# Designing a minibinder against a Citrobacter YagK/YfjJ domain-containing protein

The target is a YagK/YfjJ domain-containing protein from an unclassified Citrobacter: MSSVIRQELKTHPRLLVVRMALWSDIDTLVNRRRNLSRCFIESLGTSLSEKAWGANTPPIKPGFLWTSDELRPFYHAVVFLDQDMVWNSLPMHARIPVLDSLLRGAWSKTLGLSDAPITAPVYERTRDGIFHLDESDTFIQEEINRLTWHLSDMVRDRRGVASPEARALESSAW

Starting binder: MTKEEKRDFKVFLLLLAVIDRGSKEFGGPVRVWYDYRYDEDDDDLDLRISVEHNGKEYPVDVDEVKAELEQ

A model of the two together, with the target as the first chain:
């Protein structure tokens, strides 16, 4: 079985995995629900390309997992990033602030809030939601299993009994 | 580890397998819709999955996917 984690680790031998919650009160999301994951990942990829190579470079396409349901503008997202590009290249104190700025900015852009954050676009990195994988690690398979186990609760239905709508999962794997 | 954690793990692995097959079959990323019911008395999981491509949903034979994962 091929998995998104193994595919991303082949592409990025030192892989950064970040889990987050994304939501908003803005009703404009109703018209874009089917494309939100794509819009977010494209916005993030554009920002990463600009940091790495400057304006007008082709966007990077991060790997991802994304869950949604039909009724609520509330999403769980996981992104797969090149650790050397977005983490190892930075001084220790800047790593979290820069990461959060990139992800929050991508979500704000997805919501159309680029200039004036009238409502707080809600980006929240999951507690203990940052994982570092190194393909050369002797125990890499055990680390992949632990990550898979951690991520598995993103499919759990945490809605009340009054919300029986089907849920969706998307992945960059292809 | 709890029954709920084991359930979530089984569901997650199945959904990932369905995504992998669906994306290969349709030649691109797919969206997978799922719904499950859990019977605490019997520890029984009834899982329904469908693959969405171009606005159309295609039901998945969950028992077939489970069998393939087990080899």
């Amino acid at each position: 079985m091929s998995s998104v984690i193994r595919q991303e680790l082949k592409t990025h031998p030192r892989l950064l995995v970040v889990r987050m919650a994304l939501w908003s009160d803005i009703d404009t999301l109703v018209n874009r629900r089917r494309n939100l994951s794509r819009c977010f990942i494209e916005s993030l990829g554009t920002s990463l390309s600009e940091k790495a190579w400057g304006a007008n470079t082709p966007p990077i396409k991060p790997g991802f997992l994304w869950t949604s349901d039909e009724l609520r503008p509330f999403y769980h997202a996981v992104v797969f990033l090149d650790q050397d590009m977005v983490w190892n290249s930075l001084p220790m104190h800047a790593r979290i602030p820069v990461l959060d700025s990139l992800l929050r900015g991508a979500w704000s852009k997805t919501l159309g809030l680029s200039d004036a954050p009238i409502t707080a676009p809600v980006y929240e990195r999951t507690r203990d939601g940052i994982f570092h994988l190194d393909e050369s690690d002797t125990f890499i398979q055990e680390e992949i299993n632990r990550l898979t186990w951690h991520l598995s609760d993103m499919v759990r239905d945490r809605r009340g009994v009054a919300s029986p709508e089907a849920r969706a999962l998307e992945s960059s794997a292809w | 580890m709890t029954k709920e954690e084991k359930r979530d793990f089984k569901v997650f692995l199945l959904l990932l397998a369905v995504i992998d097959r669906g994306s290969k079959e349709f030649g691109g990323p797919v969206r997978v819709w799922y719904d499950y019911r859990y019977d605490e008395d019997d520890d029984d999981l009834d899982l329904r999955i469908s693959v969405e491509h171009n606005g159309k949903e295609y039901p998945v034979d969950v028992d077939e996917v489970k069998a393939e994962l087990e080899q």

All structures and outcomes here are computed predictions, not experimental measurements.

## K6E/D8N

In the binder's first helix, K6 grazes target W149, while D8 contacts target S152 and D153 and salt-bridges R156. Does K6E/D8N impair binding?

No, predicted binding improves, and this candidate becomes the incumbent, the design to build on until another beats it. E6 still grazes W149, and N8 keeps only packing against R156. The contacts do not explain the gain.

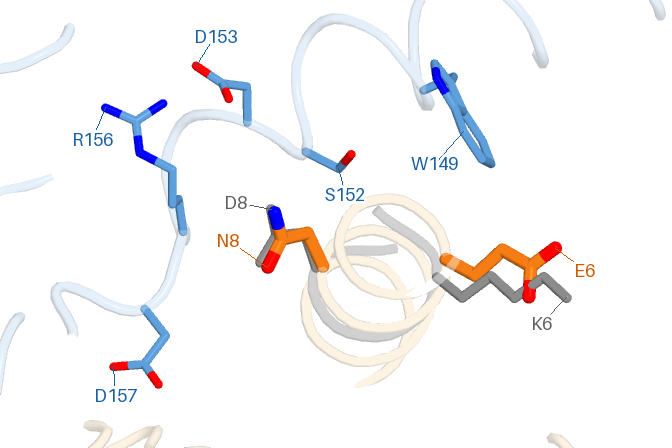
K6E/D8N, with old side chains gray, new ones orange, and target W149, S152, D153 and R156 blue. These views use one predicted model apiece and draw its polar contacts as dashes; the description keeps to bonds found in a majority of the models.

## E4Y/R31E

Binder E4, in the helix, has no steady partner. R31, in the first strand, salt-bridges target E170 and hydrogen-bonds to target R34's backbone. What is the impact of E4Y/R31E?

Predicted binding strength decreases. Y4 bonds to target D157's backbone, and E31 salt-bridges R34 but lies near the like-charged E170. That repulsion may outweigh the gains.

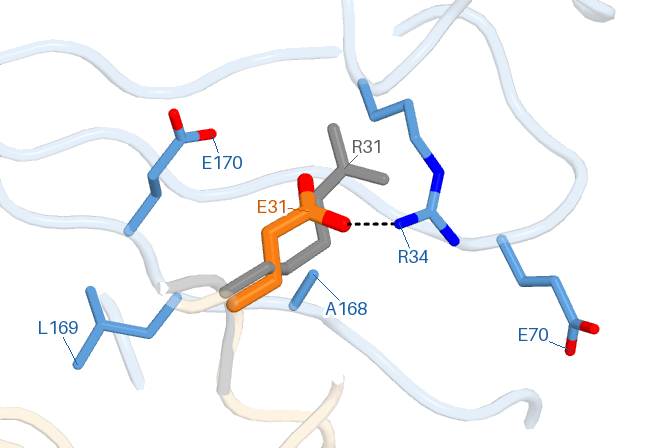
R31E with target R34, A168 and E170.

## D20N/W33F

The binder's helical D20 hydrogen-bonds to target S3, and strand residue W33 covers target E70 and A166 through A168. Does D20N/W33F leave binding increased, decreased or unchanged?

Decreased, the prediction says. N20 loses the hydrogen bond, and the smaller F33 ring reaches only A168. Either loss could be responsible.

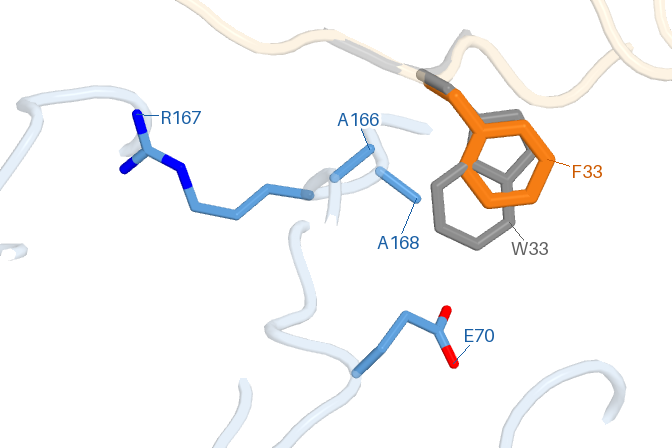
W33F with target E70, A166, R167 and A168.

## L15M/G28Y

In the binder, helical L15 rests on target V155 and L169, and loop residue G28 brushes target W174. Is L15M/G28Y a better binder, worse or equivalent?

Worse, as modelled. M15 keeps L169 but loses V155, while Y28 only skims target A173. Branched leucine may fit this hydrophobic patch better.

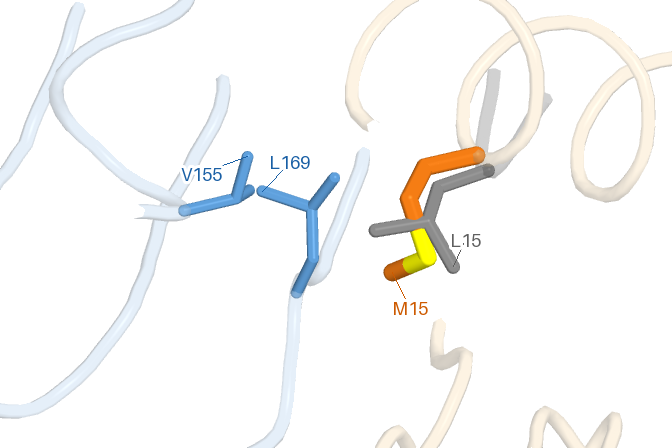
L15M with target V155 and L169.

## L16F/V32M

L16 in the binder's helix lightly touches target L65 and L169, and V32 in its strand pairs backbones with L169. Is L16F/V32M a weaker or stronger partner?

Much weaker, by prediction. Both new side chains press against L169, and F16 also meets target S2 and L65. The added bulk may crowd the site.

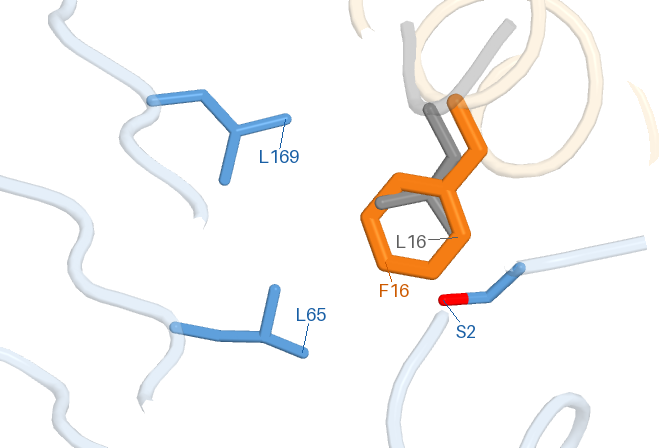
L16F with target S2, L65 and L169.

## W33Y/Y34F

Binder W33 spans target E70 and A166 through A168. Its neighbor Y34 contacts target V155, R167 and A168, bonding to R167 through both backbone and side chain. Is W33Y/Y34F predicted to improve on the incumbent?

No, it is roughly equal and is not kept. Y33 packs less but hydrogen-bonds to target R34, perhaps compensating. F34 loses only the side-chain bond, suggesting that the hydroxyl is dispensable.

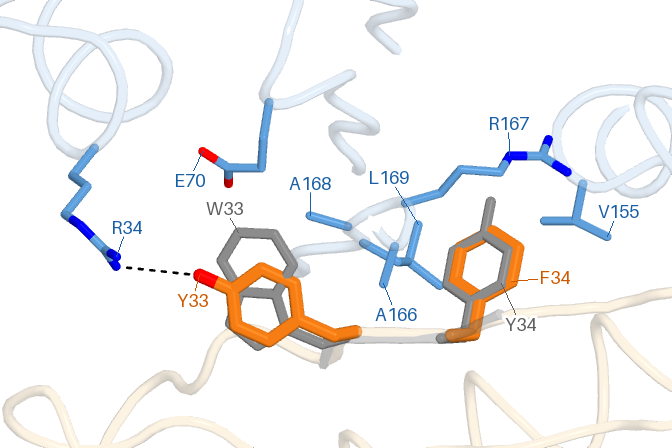
W33Y/Y34F with target R34, V155, R167 and A168.

## V32I/Y36P

Along the binder's first strand, V32 bonds to target L169's backbone, and Y36 lies against target V155 through D157. Does V32I/Y36P impair binding?

Yes, predicted binding is impaired. I32 keeps the backbone bond, but P36 scarcely reaches D157. Proline removes aromatic packing and suits strands poorly, making it the likelier cause.

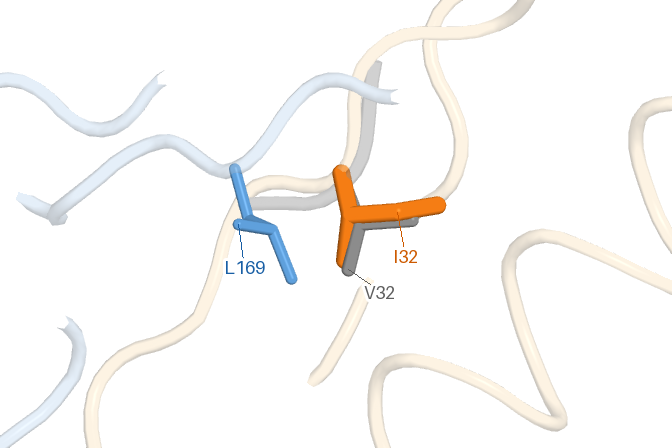
V32I with target L169.

## I19Y/Y34Q

The binder's helical I19 contacts target L169 through S171, while Y34 sits against target V155, R167 and A168. How does I19Y/Y34Q affect binding strength?

Predicted strength increases, making this candidate the incumbent. Y19 hydrogen-bonds to the target backbone at S171 and A173. Q34 gives up ring packing but keeps the R167 backbone pairing and bonds to V155's backbone. Satisfying these polar groups probably helps, though neither swap is tested alone.

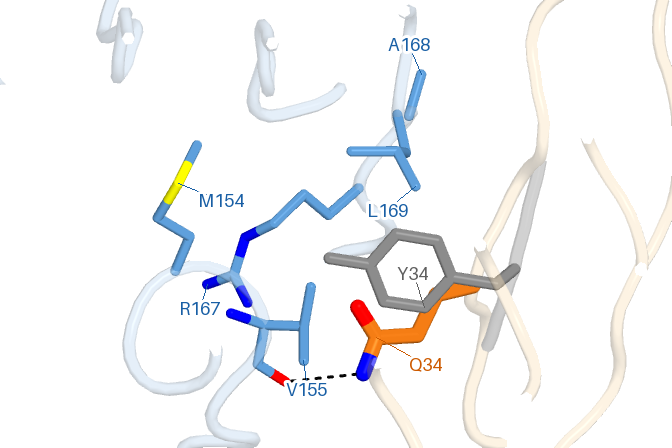
Y34Q with target V155, R167 and A168.

## L15F/Q34F

Binder L15 now rests on target V155, and Q34 bonds to the target backbone at V155 and R167. With L15F/Q34F, is binding increased, decreased or unchanged?

Greatly decreased, by prediction. Both rings contact target L169, the binder shifts, and position 34 loses both hydrogen bonds. The rings may be competing for space.

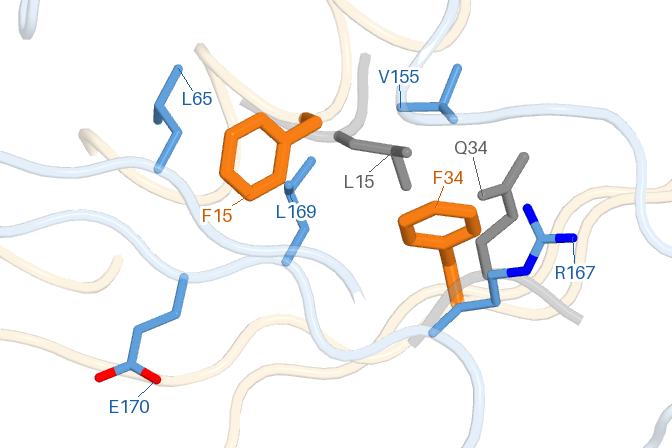
L15F/Q34F with target L65, V155, R167 and L169.

## F12L/Y36I

The binder's helical F12 nestles among target T148, L151, S152 and V155, while Y36 touches target D157 and P164. Is F12L/Y36I better, worse or equivalent?

It is predicted to bind worse. L12 keeps the same partners, and I36 loses P164. Smaller aliphatic side chains may cover these surfaces less fully.

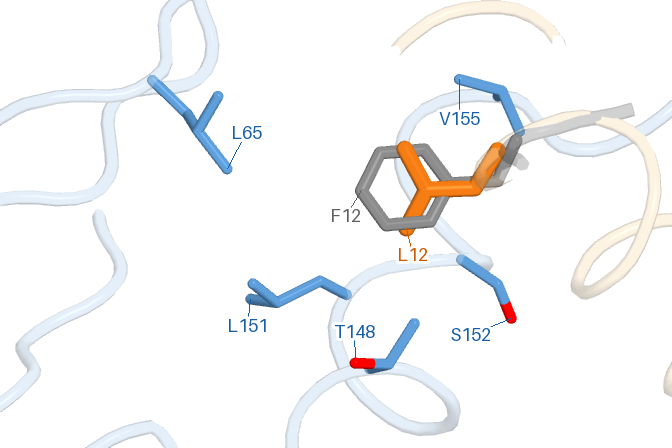
F12L with target T148, L151, S152 and V155.

## V32I/Q34F

Binder V32 and Q34 pair backbones with target L169 and R167, and Q34 also bonds to target V155. Is V32I/Q34F a weaker or stronger partner?

Apparently neither, as modelled, so the incumbent stays. Both pairings survive, and added packing around V155 and L169 may offset the lost V155 bond. Since F34 is tolerated here, the earlier L15F/Q34F setback probably involves F15.

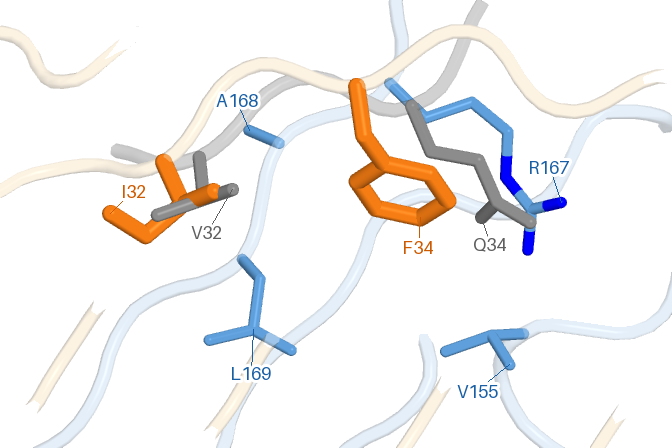
V32I/Q34F with target V155, R167 and L169.

## Y19I/P29I

Binder Y19 bonds to target S171 and A173, and loop residue P29 leans on target R38 and W174. Is Y19I/P29I predicted to be an improvement?

No, it is a large step backward. I19 packs against target L169 and S171 but loses both hydrogen bonds, while I29 adds target F64. Extra hydrophobic contact seemingly cannot replace those bonds, though losing proline's rigidity may also matter.

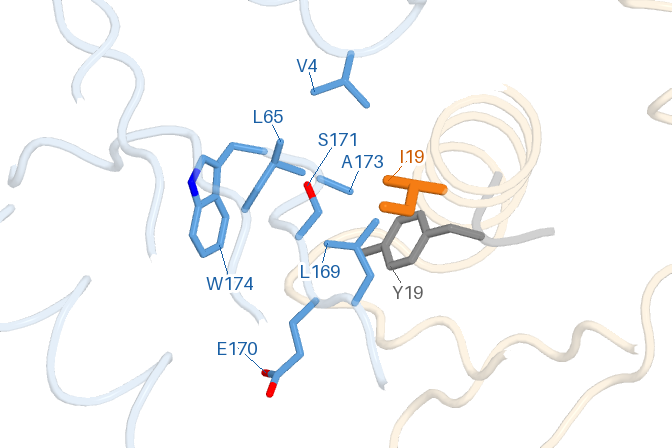
Y19I with target L169, S171 and A173.

## D44E/L45I

In the binder's second strand, D44 salt-bridges target R159, and L45 contacts target R159 and P164. Does D44E/L45I impair binding?

Yes, predicted binding is severely impaired. Neither new residue holds a steady target contact. Charge and hydrophobicity are conserved, so side-chain length or branching probably matters here.

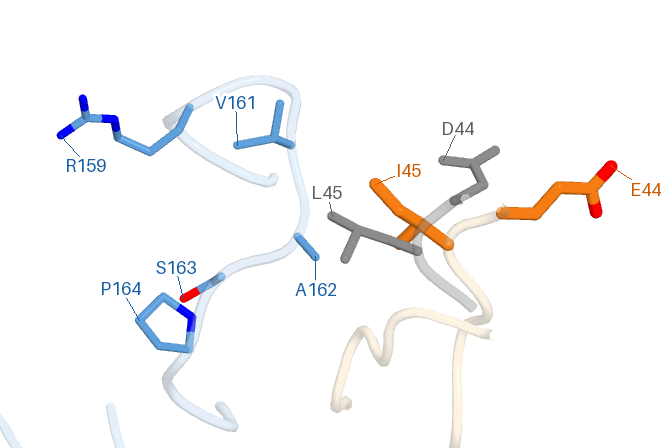
D44E/L45I with target R159 and P164.

## E4K/Y36F

Binder E4 grazes target R156, and Y36 lies against target D157 and P164. What does E4K/Y36F do to binding strength?

Predicted strength falls sharply. K4 only brushes D157, and F36 loses P164. The missing hydroxyl or added positive charge near target arginines could contribute, but these small contact changes hardly explain the drop's size.

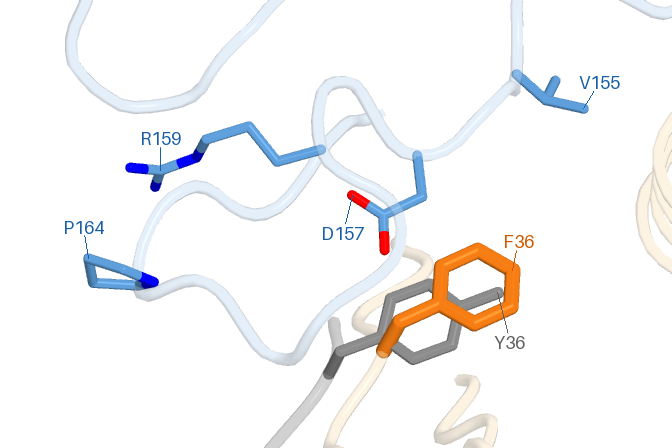
Y36F with target D157, R159 and P164.

## Y19L/P29I

Binder Y19 hydrogen-bonds to target S171 and A173, while P29 touches target R38 and W174. Does Y19L/P29I increase binding, decrease it or leave it unchanged?

Computed binding decreases greatly. L19 contacts target L169 through S171 without the hydrogen bonds, and I29 trades W174 for target F64. Losing tyrosine is again a plausible cause, although P29I cannot be excluded.

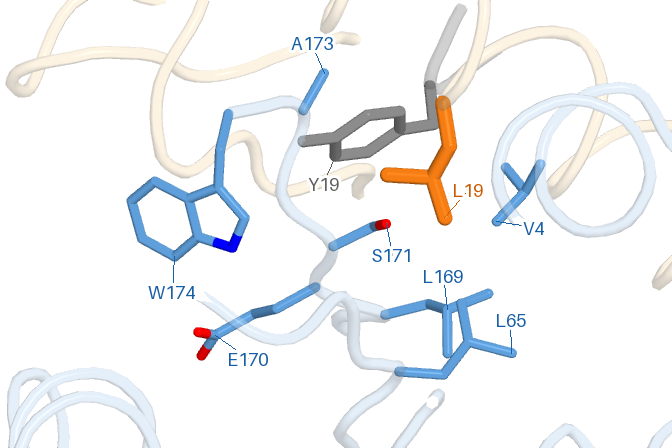
Y19L with target L169, E170, S171 and A173.

## Y19I/V32I

The target backbone bonds to binder Y19 at S171 and A173, and to binder V32 at L169. Is Y19I/V32I a better binder, worse or equivalent?

Far worse, by prediction. I32 keeps its pairing, but I19 loses both bonds and the binder shifts. With P29 retained and V32I tolerated alongside Q34F, losing Y19 is the likeliest explanation.

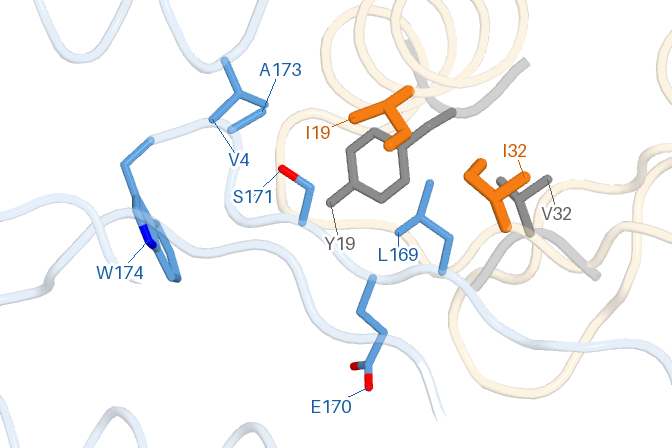
Y19I/V32I with target L169, S171 and A173.

## K6E/D8N/I19Y/Y34Q

The best design overall carries these four swaps: MTKEEERNFKVFLLLLAVYDRGSKEFGGPVRVWQDYRYDEDDDDLDLRISVEHNGKEYPVDVDEVKAELEQ

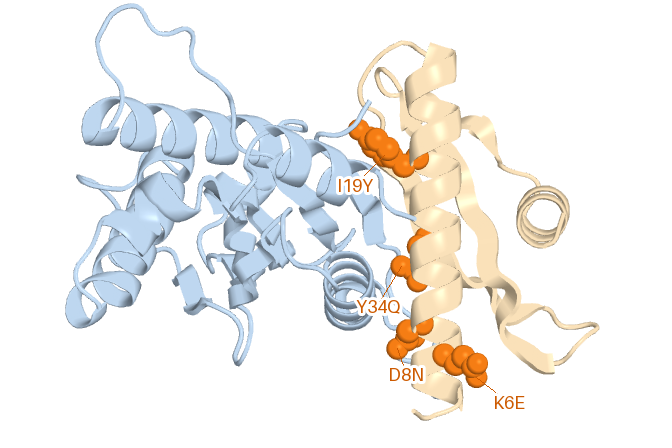
The final complex, with the target pale blue, the binder pale orange and the changed side chains as orange spheres.

The predictions favor a binder helix with aromatic F9 and F12 against the target's T148 to V155 stretch, leucines at 15 and 16, and a tyrosine at 19 that reaches the target backbone.

The binder's first strand should pair with target L169 and R167 through positions 32 and 34, where valine with glutamine and isoleucine with phenylalanine fare similarly. The predictions also favor arginine at 31 beside target E170, a broad or hydrogen-bonding aromatic at 33, tyrosine at 36, and D44 and L45 against target R159.

Because the swaps come in pairs, individual blame is uncertain. Still, predicted binding suffers in candidates with extra bulk at 15 or 16, aliphatic replacements at 12 or 19, negative charge at 31, or even conservative changes at 36, 44 and 45.